# Optimizing a Nanobody Against an AHSA1-Type Domain, Residue by Residue

The target is the activator of Hsp90 ATPase homologue 1/2-like C-terminal domain-containing protein from *Amycolatopsis taiwanensis*, and the binder is a nanobody. Residues are numbered sequentially along each chain.

Target sequence: MSEDLTVIHIDQFYAHRPATVWRALTEPELISRWLMPVENFRLEVGHKYTMRGTPMPAAEFSGTVAAEILAIDPERLLRISWQDAAHQAPGRFTITWRLEPEGTGTRMFLEHEGFDPDLPQHLRSREIMSDGWQRIQRQLGEALATI

Starting nanobody: QVQLVESGGGLVQAGGSLRLSCAVSGRTSRILVMGWFRQAPGKEREFVAGILVSVGDTYVADSAKGRFTISRDNAKNSVYLQMDSLKPEDTALYYCAATEGNPFRWLGDAERYTYWGQGTQVTVSS

The predicted pose of the binder on its target:
Amino acid sequence: MSEDLTVIHIDQFYAHRPATVWRALTEPELISRWLMPVENFRLEVGHKYTMRGTPMPAAEFSGTVAAEILAIDPERLLRISWQDAAHQAPGRFTITWRLEPEGTGTRMFLEHEGFDPDLPQHLRSREIMSDGWQRIQRQLGEALATI
Amino acid sequence: QVQLVESGGGLVQAGGSLRLSCAVSGRTSRILVMGWFRQAPGKEREFVAGILVSVGDTYVADSAKGRFTISRDNAKNSVYLQMDSLKPEDTALYYCAATEGNPFRWLGDAERYTYWGQGTQVTVSS
Repeated sequence: MSEDLTVIHIDQFYAHRPATVWRALTEPELISRWLMPVENFRLEVGHKYTMRGTPMPAAEFSGTVAAEILAIDPERLLRISWQDAAHQAPGRFTITWRLEPEGTGTRMFLEHEGFDPDLPQHLRSREIMSDGWQRIQRQLGEALATI
Repeated sequence: QVQLVESGGGLVQAGGSLRLSCAVSGRTSRILVMGWFRQAPGKEREFVAGILVSVGDTYVADSAKGRFTISRDNAKNSVYLQMDSLKPEDTALYYCAATEGNPFRWLGDAERYTYWGQGTQVTVSS
């Protein structure tokens, strides 16, 4: 069986209701605790905003993300576009968080789509980002404990 | 538990060089970032350099850019700070620090680091 190298899929259970997890995904002060500080965020389809993180030259990441909200289904789905603000090349990424109730908690599914396996830089960045998302999911759990 | 032990500090004349080492022990497999901070008497602790250990990306504070280099030796489980062209204003207690945190967050934020060494003194005479 071959792995789909165009996408990252991961999931994580959180012992928190979908409404609580949704707040962490959509409130700028909470987003900054587990993902990245955000600028000019509004929860509205078509709204463009910025996230500021740490440059990662090996992953060809400038440290700044240009994002746009693509889809909202309250307490169920948030989808955004994700593009390195300094990198104007073709190829935009899509990040989708989907929430499903599980017992009294929530299972969150993350999809990061848009990798081109014919580009060596995308293969490398996919590996780096996959590890990164696993760490970020742990930080989301820590942030949820503070709500 | 992670333990960090710095060594290699000392007295050096301006223009000289020193190499600091940070030996890392304990449960190190989850460490994401290691960094060097410094604190001069009467001043706040400041970021000097950092490294994303899984991929080797480095960042050096503007005050040390071009003079200091951070590196890691995976076989020895150690992180190094090579300090060249030292100036009297580089005099400080230098700390090694580590965190298991989020790779997208700014490396220079001391509040993000969970583990700290006891520090090694660097004194640069004029």

Every structure and every binding outcome described here was computed; none was measured.

## 1. V55L + E100D

This variant carried two mutations. Val55, in CDR2, packed against the target's Ala58 and Ile128. Glu100, in CDR3, made only slight contact with the target's Arg135.

Scored V55L + E100D. Verdict: a predicted gain, so both mutations were carried into the running best. Leu55 now packed against Met56, Ala58 and Ala59. The backbone of Asp100 hydrogen-bonded to Arg135 and Arg138, and its side chain formed a salt bridge with Arg138. A larger nonpolar side chain beside Met56 and an acid beside arginine both make chemical sense, but the mutations were made together and neither can take the credit alone.

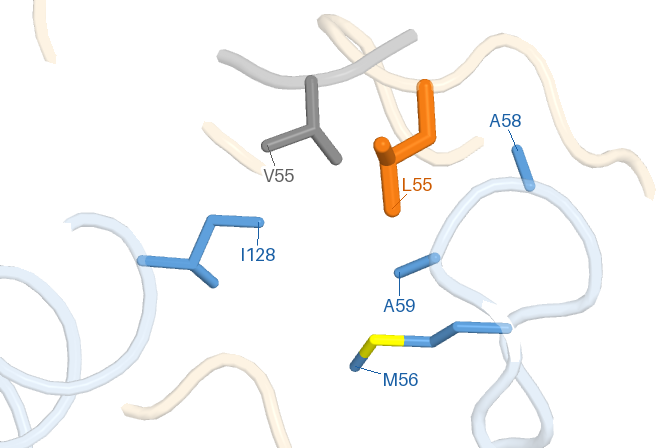
V55L, with the old side chain in gray, the new one in orange and the target's Met56, Ala58, Ala59 and Ile128 in blue. These views use one predicted model apiece and draw its polar contacts as dashes; the description keeps to bonds found in a majority of the models.

## 2. D57F

Asp57 sits in CDR2, where it packed against the target's Met56 and Pro57. Its side chain also hydrogen-bonded to the backbone of Ala58. The mutation replaced this small, charged residue with a large aromatic one.

Annotation for D57F: strongly affinity-reducing, by prediction. The running best was unchanged. The model gave no reliable placement for the variant, so its new contacts cannot be read. A likely reason is that phenylalanine has no polar group with which to replace aspartate's hydrogen bond.

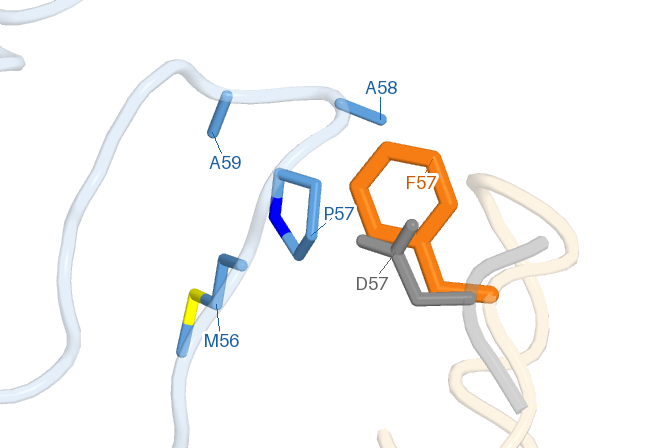
D57F, with the variant laid onto the earlier design's pose, near the target's Met56, Pro57, Ala58 and Ala59.

## 3. F104W + W106Y

Both mutations fell in CDR3. Phe104 was buried among the target's Met36, Met56, Phe61, Met129 and Ile136, and it paired backbone to backbone with Thr54. Trp106 made only light contact with Gly53 and Thr54.

Introducing F104W + W106Y gave a large predicted decline in binding, and the running best stood. No trustworthy pose emerged from which to read contacts. Tryptophan is bulkier than phenylalanine and may not have fitted among so many neighbors, though this variant could not separate the two mutations.

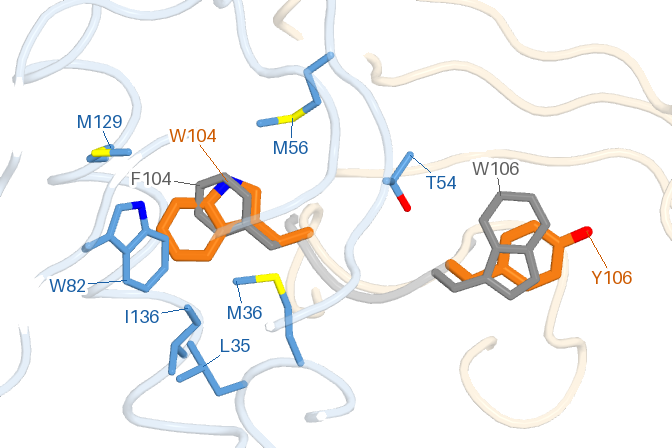
F104W + W106Y, near the target's Leu35, Met36, Thr54, Met56, Trp82, Met129 and Ile136.

## 4. G101Y

Gly101, in CDR3, lay close to the target's Arg135, Arg138 and Gln139 but hardly engaged them. The mutation put a large aromatic side chain where there had been none.

For the G101Y variant, binding was expected to be far weaker than the running best's, which was therefore kept. The variant's position on the target could not be modelled with confidence. The plainest inference is one of size: a tyrosine needs room that a glycine does not, and this part of the interface may have had little to spare.

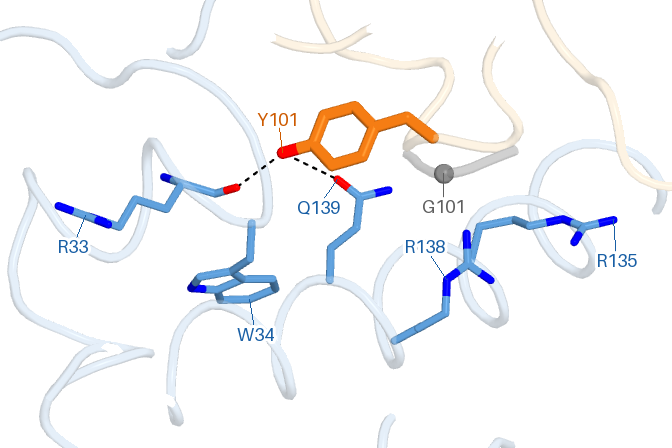
G101Y, near the target's Arg33, Trp34, Arg135, Arg138 and Gln139.

## 5. P103A

Pro103, also in CDR3, packed against the target's Gly132. Alanine is smaller and lacks proline's ring, which restricts the backbone.

The P103A variant was predicted to be a far weaker binder than the running best, and Pro103 was retained. Once again the model offered no dependable pose. The loss of proline's backbone restraint may have left the loop less well held, but no contacts were available to test that idea.

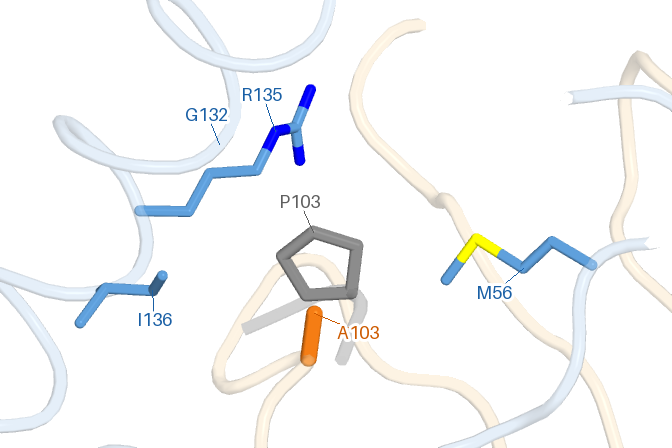
P103A, with the variant laid onto the earlier design's pose, near the target's Met56, Gly132, Arg135 and Ile136.

## 6. D57R

This mutation returned to Asp57, which still packed against the target's Met56 and Pro57 and hydrogen-bonded through its side chain to the backbone of Ala58. Arginine reversed the charge and made the side chain much longer.

Scored D57R. Verdict: a predicted loss, with the running best unchanged. Arg57 held no stable contact with the target. Elsewhere, Leu55 lost Met56, Tyr59 lost Thr54 and Asp100 lost its salt bridge with Arg138, while Arg30, Pro103 and Phe104 each picked up a packing contact. The longer, oppositely charged side chain probably could not take over aspartate's role.

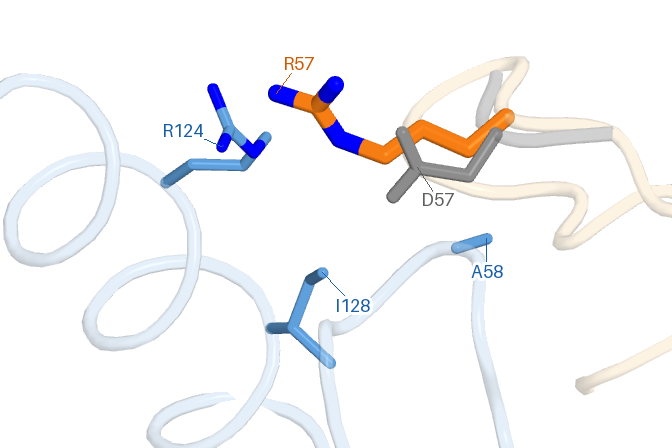
D57R, with the old binder laid onto the new pose, near the target's Ala58, Arg124 and Ile128.

## 7. Y59E

Tyr59, in CDR2, packed against the target's Thr54, and its side chain hydrogen-bonded to the backbone of Pro55. Glutamate replaced the aromatic ring with a shorter, negatively charged chain.

Annotation for Y59E: strongly affinity-reducing, by prediction. Tyr59 stayed in the running best. The variant's pose was too uncertain to show what Glu59 touched. The loss of the aromatic ring, and with it the packing surface, is a reasonable explanation.

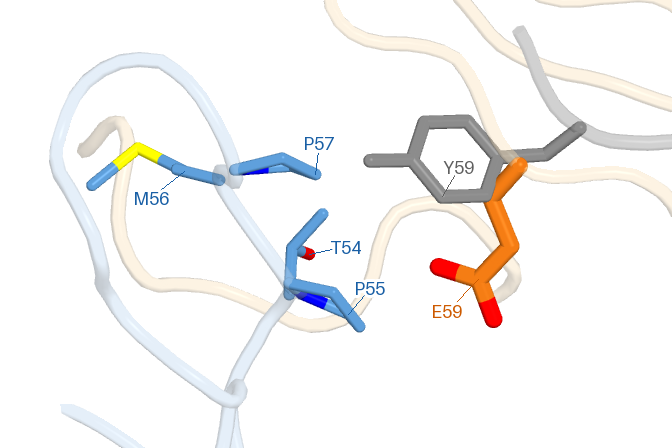
Y59E, near the target's Thr54, Pro55, Met56 and Pro57.

## 8. Y59V

The same tyrosine was next replaced by valine, which is nonpolar like the ring but much smaller and without a hydroxyl. The contacts at stake were again the packing on the target's Thr54 and the hydrogen bond to the backbone of Pro55.

Introducing Y59V gave a predicted decline in binding, and the running best was kept. Val59 only grazed Thr54, and the hydrogen bond was gone. Leu55 also lost Met56 and Ala58, and Asp100 lost its salt bridge with Arg138. Valine was probably too small to fill tyrosine's place, and it cannot form a side-chain hydrogen bond.

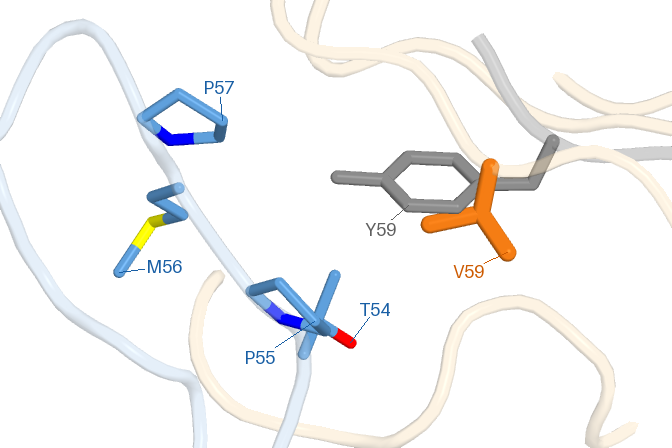
Y59V, near the target's Thr54, Pro55, Met56 and Pro57.

## 9. L32N

Leu32, in CDR1, packed against the target's Arg135. Asparagine is of similar size but polar.

For the L32N variant, binding was expected to be stronger than the running best's, and Asn32 was carried forward. Asn32 packed against Arg135 just as leucine had, so the contacts themselves do not explain the gain. One inference is that a polar side chain suits a charged arginine better than a greasy one does.

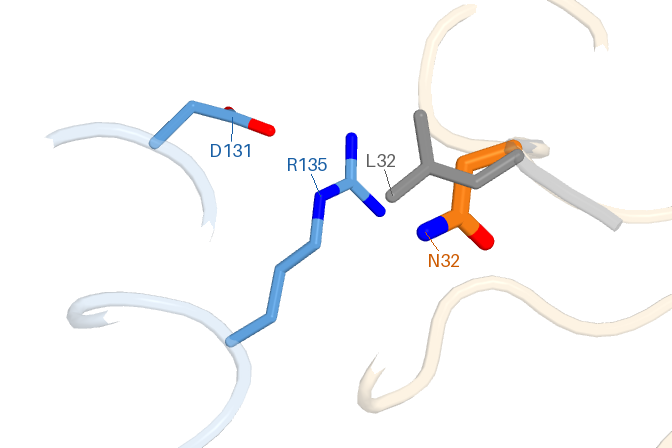
L32N, near the target's Asp131 and Arg135.

## 10. N32T + R105L

One mutation exchanged the new Asn32, which packed against the target's Arg135, for threonine. The other replaced Arg105 in CDR3. The side chain of Arg105 hydrogen-bonded to the backbone of Arg33, and its backbone hydrogen-bonded to Thr54.

The N32T + R105L variant was predicted to be about the same as the running best in binding, and neither mutation was adopted. Thr32 still packed against Arg135. Leu105 kept the backbone bond to Thr54 and packed against Arg33 and Gln139, and Asn102 also gained packing on Gln139. Two effects may have cancelled, but the pair alone could not show it.

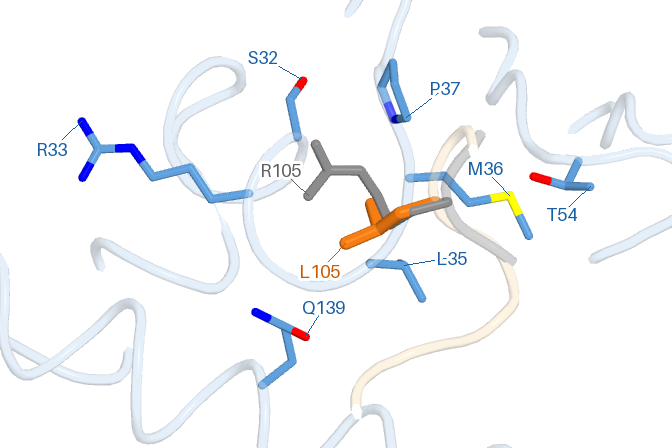
R105L from the N32T + R105L variant, near the target's Ser32, Arg33, Leu35, Met36, Pro37, Thr54 and Gln139.

## 11. P103L

Pro103 now packed against the target's Arg135. Leucine is at least as large and just as nonpolar, but it lacks the ring that restrains the backbone.

Scored P103L. Verdict: a large predicted loss, and Pro103 remained. Leu103 packed against Met56 instead of Arg135, and Phe104 gained contact with Trp82. These contacts do not account for so large a drop. Since leucine kept the bulk that alanine had lacked, the missing backbone restraint is the explanation that fits both variants.

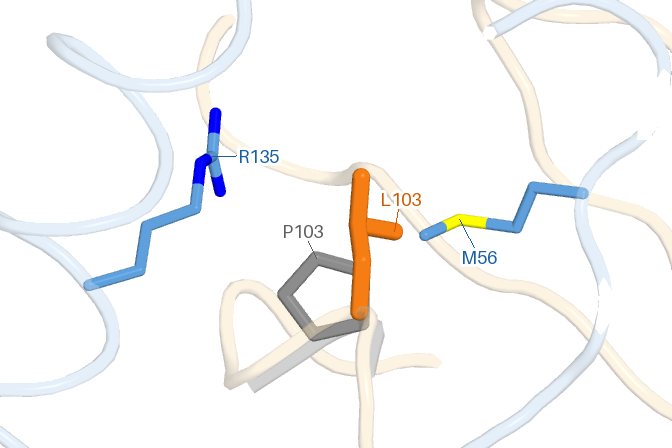
P103L, near the target's Met56 and Arg135.

## 12. R105L

Here the Arg105 mutation was made alone, with Asn32 left in place. As before, the arginine's side chain hydrogen-bonded to the backbone of the target's Arg33, and its own backbone to Thr54.

Annotation for R105L: affinity-enhancing, by prediction. Leu105 joined the running best. It packed against Arg33 and Gln139 and kept the backbone bond to Thr54. Asn102 gained packing on Gln139, Pro103 moved from Arg135 to Met56, and Tyr59 lost its packing on Pro55. Removing a positive charge from beside Arg33 may have helped. The result also suggests that N32T had offset a benefit in the earlier pair.

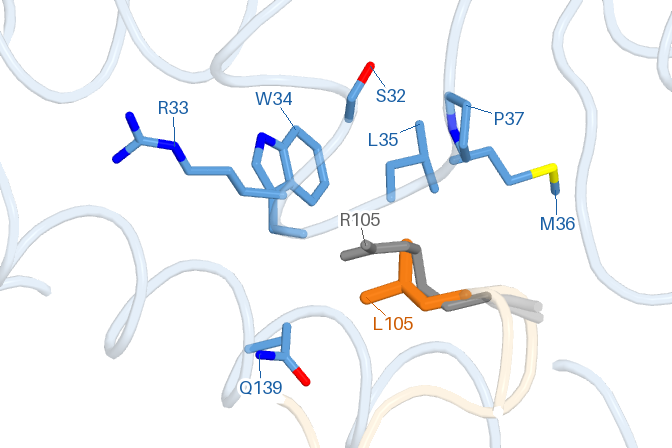
R105L, near the target's Ser32, Arg33, Trp34, Leu35, Met36, Pro37 and Gln139.

## 13. D57E

Asp57 now packed against the target's Met56, Pro57 and Ala58, with its side chain still hydrogen-bonded to the backbone of Ala58. Glutamate kept the charge and added one carbon to the chain.

Introducing D57E gave a predicted decline in binding, so Asp57 stayed. Glu57 preserved the hydrogen bond and the packing on Pro57 and Ala58 but lost Met56, and Leu55 lost Ala58. The extra length probably disturbed a close fit, since charge and hydrogen bond were both retained.

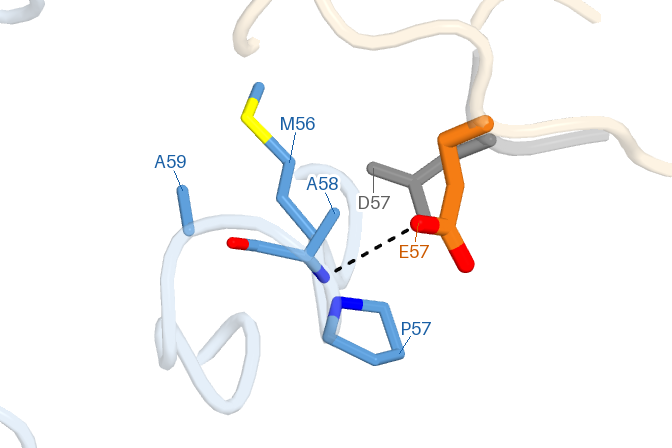
D57E, near the target's Met56, Pro57, Ala58 and Ala59.

## 14. Y59V

This mutation was repeated in the updated running best, where Tyr59 packed against the target's Thr54 and its side chain hydrogen-bonded to the backbone of Pro55.

For the Y59V variant, binding was expected to be far weaker than the running best's, which was left as it was. Val59 barely reached Thr54 and lost the hydrogen bond. Phe104 lost a backbone hydrogen bond to Thr54, while Pro103 gained Arg135 and Leu107 gained Thr54. The small side chain again seemed unable to replace tyrosine's ring and hydroxyl.

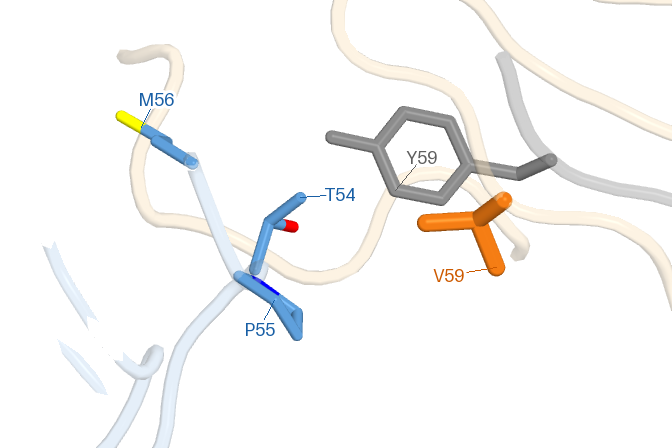
Y59V in the updated design, near the target's Thr54, Pro55 and Met56.

## 15. D57F

Phenylalanine was also tried again at position 57, where Asp57 packed against the target's Met56, Pro57 and Ala58 and hydrogen-bonded to the backbone of Ala58.

The D57F variant was predicted to be a far weaker binder than the running best, and Asp57 was kept. This time the contacts were readable. Phe57 packed against Met56, Ala58, Ala59 and Ile128, but the hydrogen bond was lost. Asn32 lost its hydrogen bond to Arg135, and Leu55 lost Met56 and Ala58, despite new contacts from Leu55, Tyr59 and Asp100. More nonpolar packing apparently did not repay the lost polar contact.

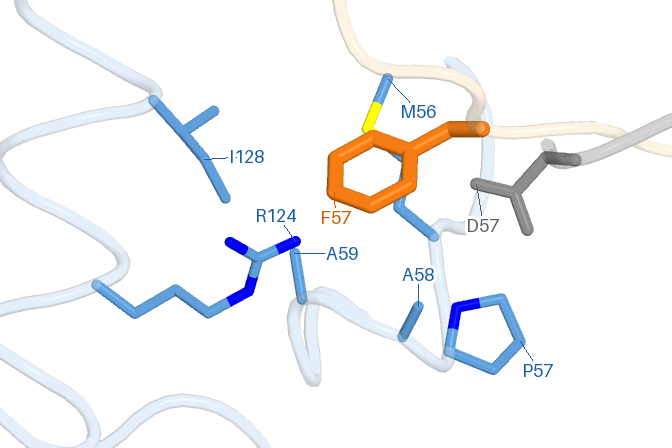
D57F in the updated design, near the target's Met56, Pro57, Ala58, Ala59, Arg124 and Ile128.

## 16. W106Y

Trp106, in CDR3, made only a glancing contact with the target's Thr54. Tyrosine kept an aromatic ring but was smaller.

Scored W106Y. Verdict: neutral, by prediction, and the mutation was not adopted. Tyr106 touched Thr54 just as lightly. Leu107 gained packing on Thr54, and Asp100 lost its backbone hydrogen bond to Arg138. A side chain with so little contact probably had little to lose.

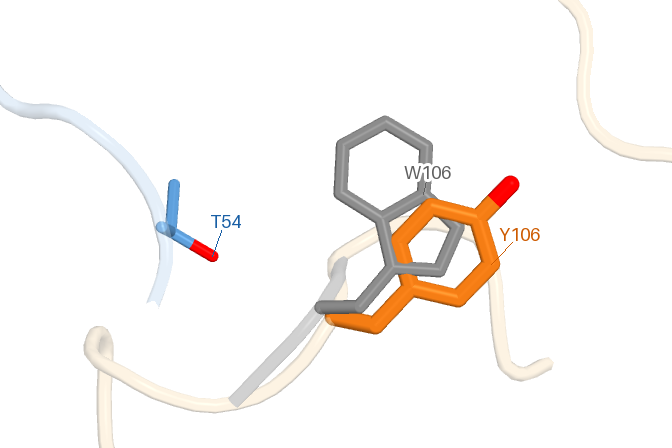
W106Y, near the target's Thr54.

## The final design

The overall best was the running best left by R105L. It carried V55L, E100D, L32N and R105L, and it was predicted to bind far better than the starting nanobody, with moderate confidence in the modelled interface.

Final nanobody: QVQLVESGGGLVQAGGSLRLSCAVSGRTSRINVMGWFRQAPGKEREFVAGILVSLGDTYVADSAKGRFTISRDNAKNSVYLQMDSLKPEDTALYYCAATDGNPFLWLGDAERYTYWGQGTQVTVSS

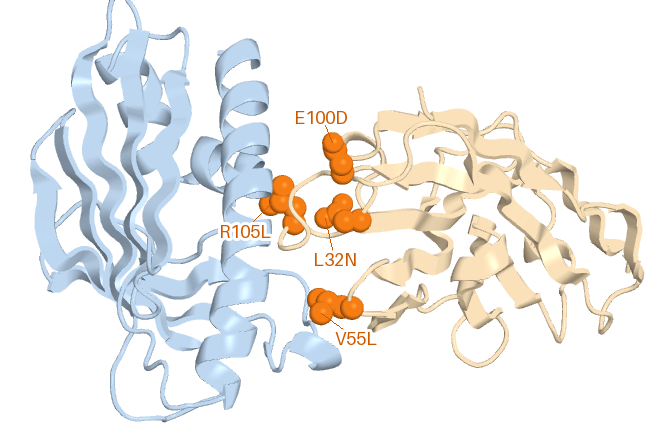
The whole final complex, with the target in pale blue, the binder in pale orange and the side chains that differ from the start as orange spheres.

## What this target wants from a binder

In CDR2, the predictions favor a short acid at position 57, hydrogen-bonded to the backbone of the target's Ala58. Phenylalanine, arginine and even glutamate were all predicted to be worse. Position 59 favors tyrosine, which packs on Thr54 and bonds to the backbone of Pro55; valine and glutamate both fell short. Leucine at 55 suits the nonpolar patch of Met56, Ala58 and Ala59, though its benefit was never separated from that of E100D.

In CDR1, asparagine at 32 was favored over leucine beside Arg135, and threonine looked less suitable, though it was tried only alongside R105L.

In CDR3, position 103 favors proline over both alanine and leucine, and position 101 favors glycine over bulky tyrosine. Leucine at 105 was favored over arginine near Arg33. Phe104 fills the nonpolar pocket around Met36, Met56, Phe61, Met129 and Ile136. Replacing it with tryptophan is best avoided, although that mutation was tried only with W106Y, which was neutral by itself in a later design. Asn102, never varied, bonds through its side chain to the backbone of Trp34 and Leu35 and is sensibly left alone.

Overall, the predictions favor compact, well-matched side chains, and they warn against trading a hydrogen bond for bulk.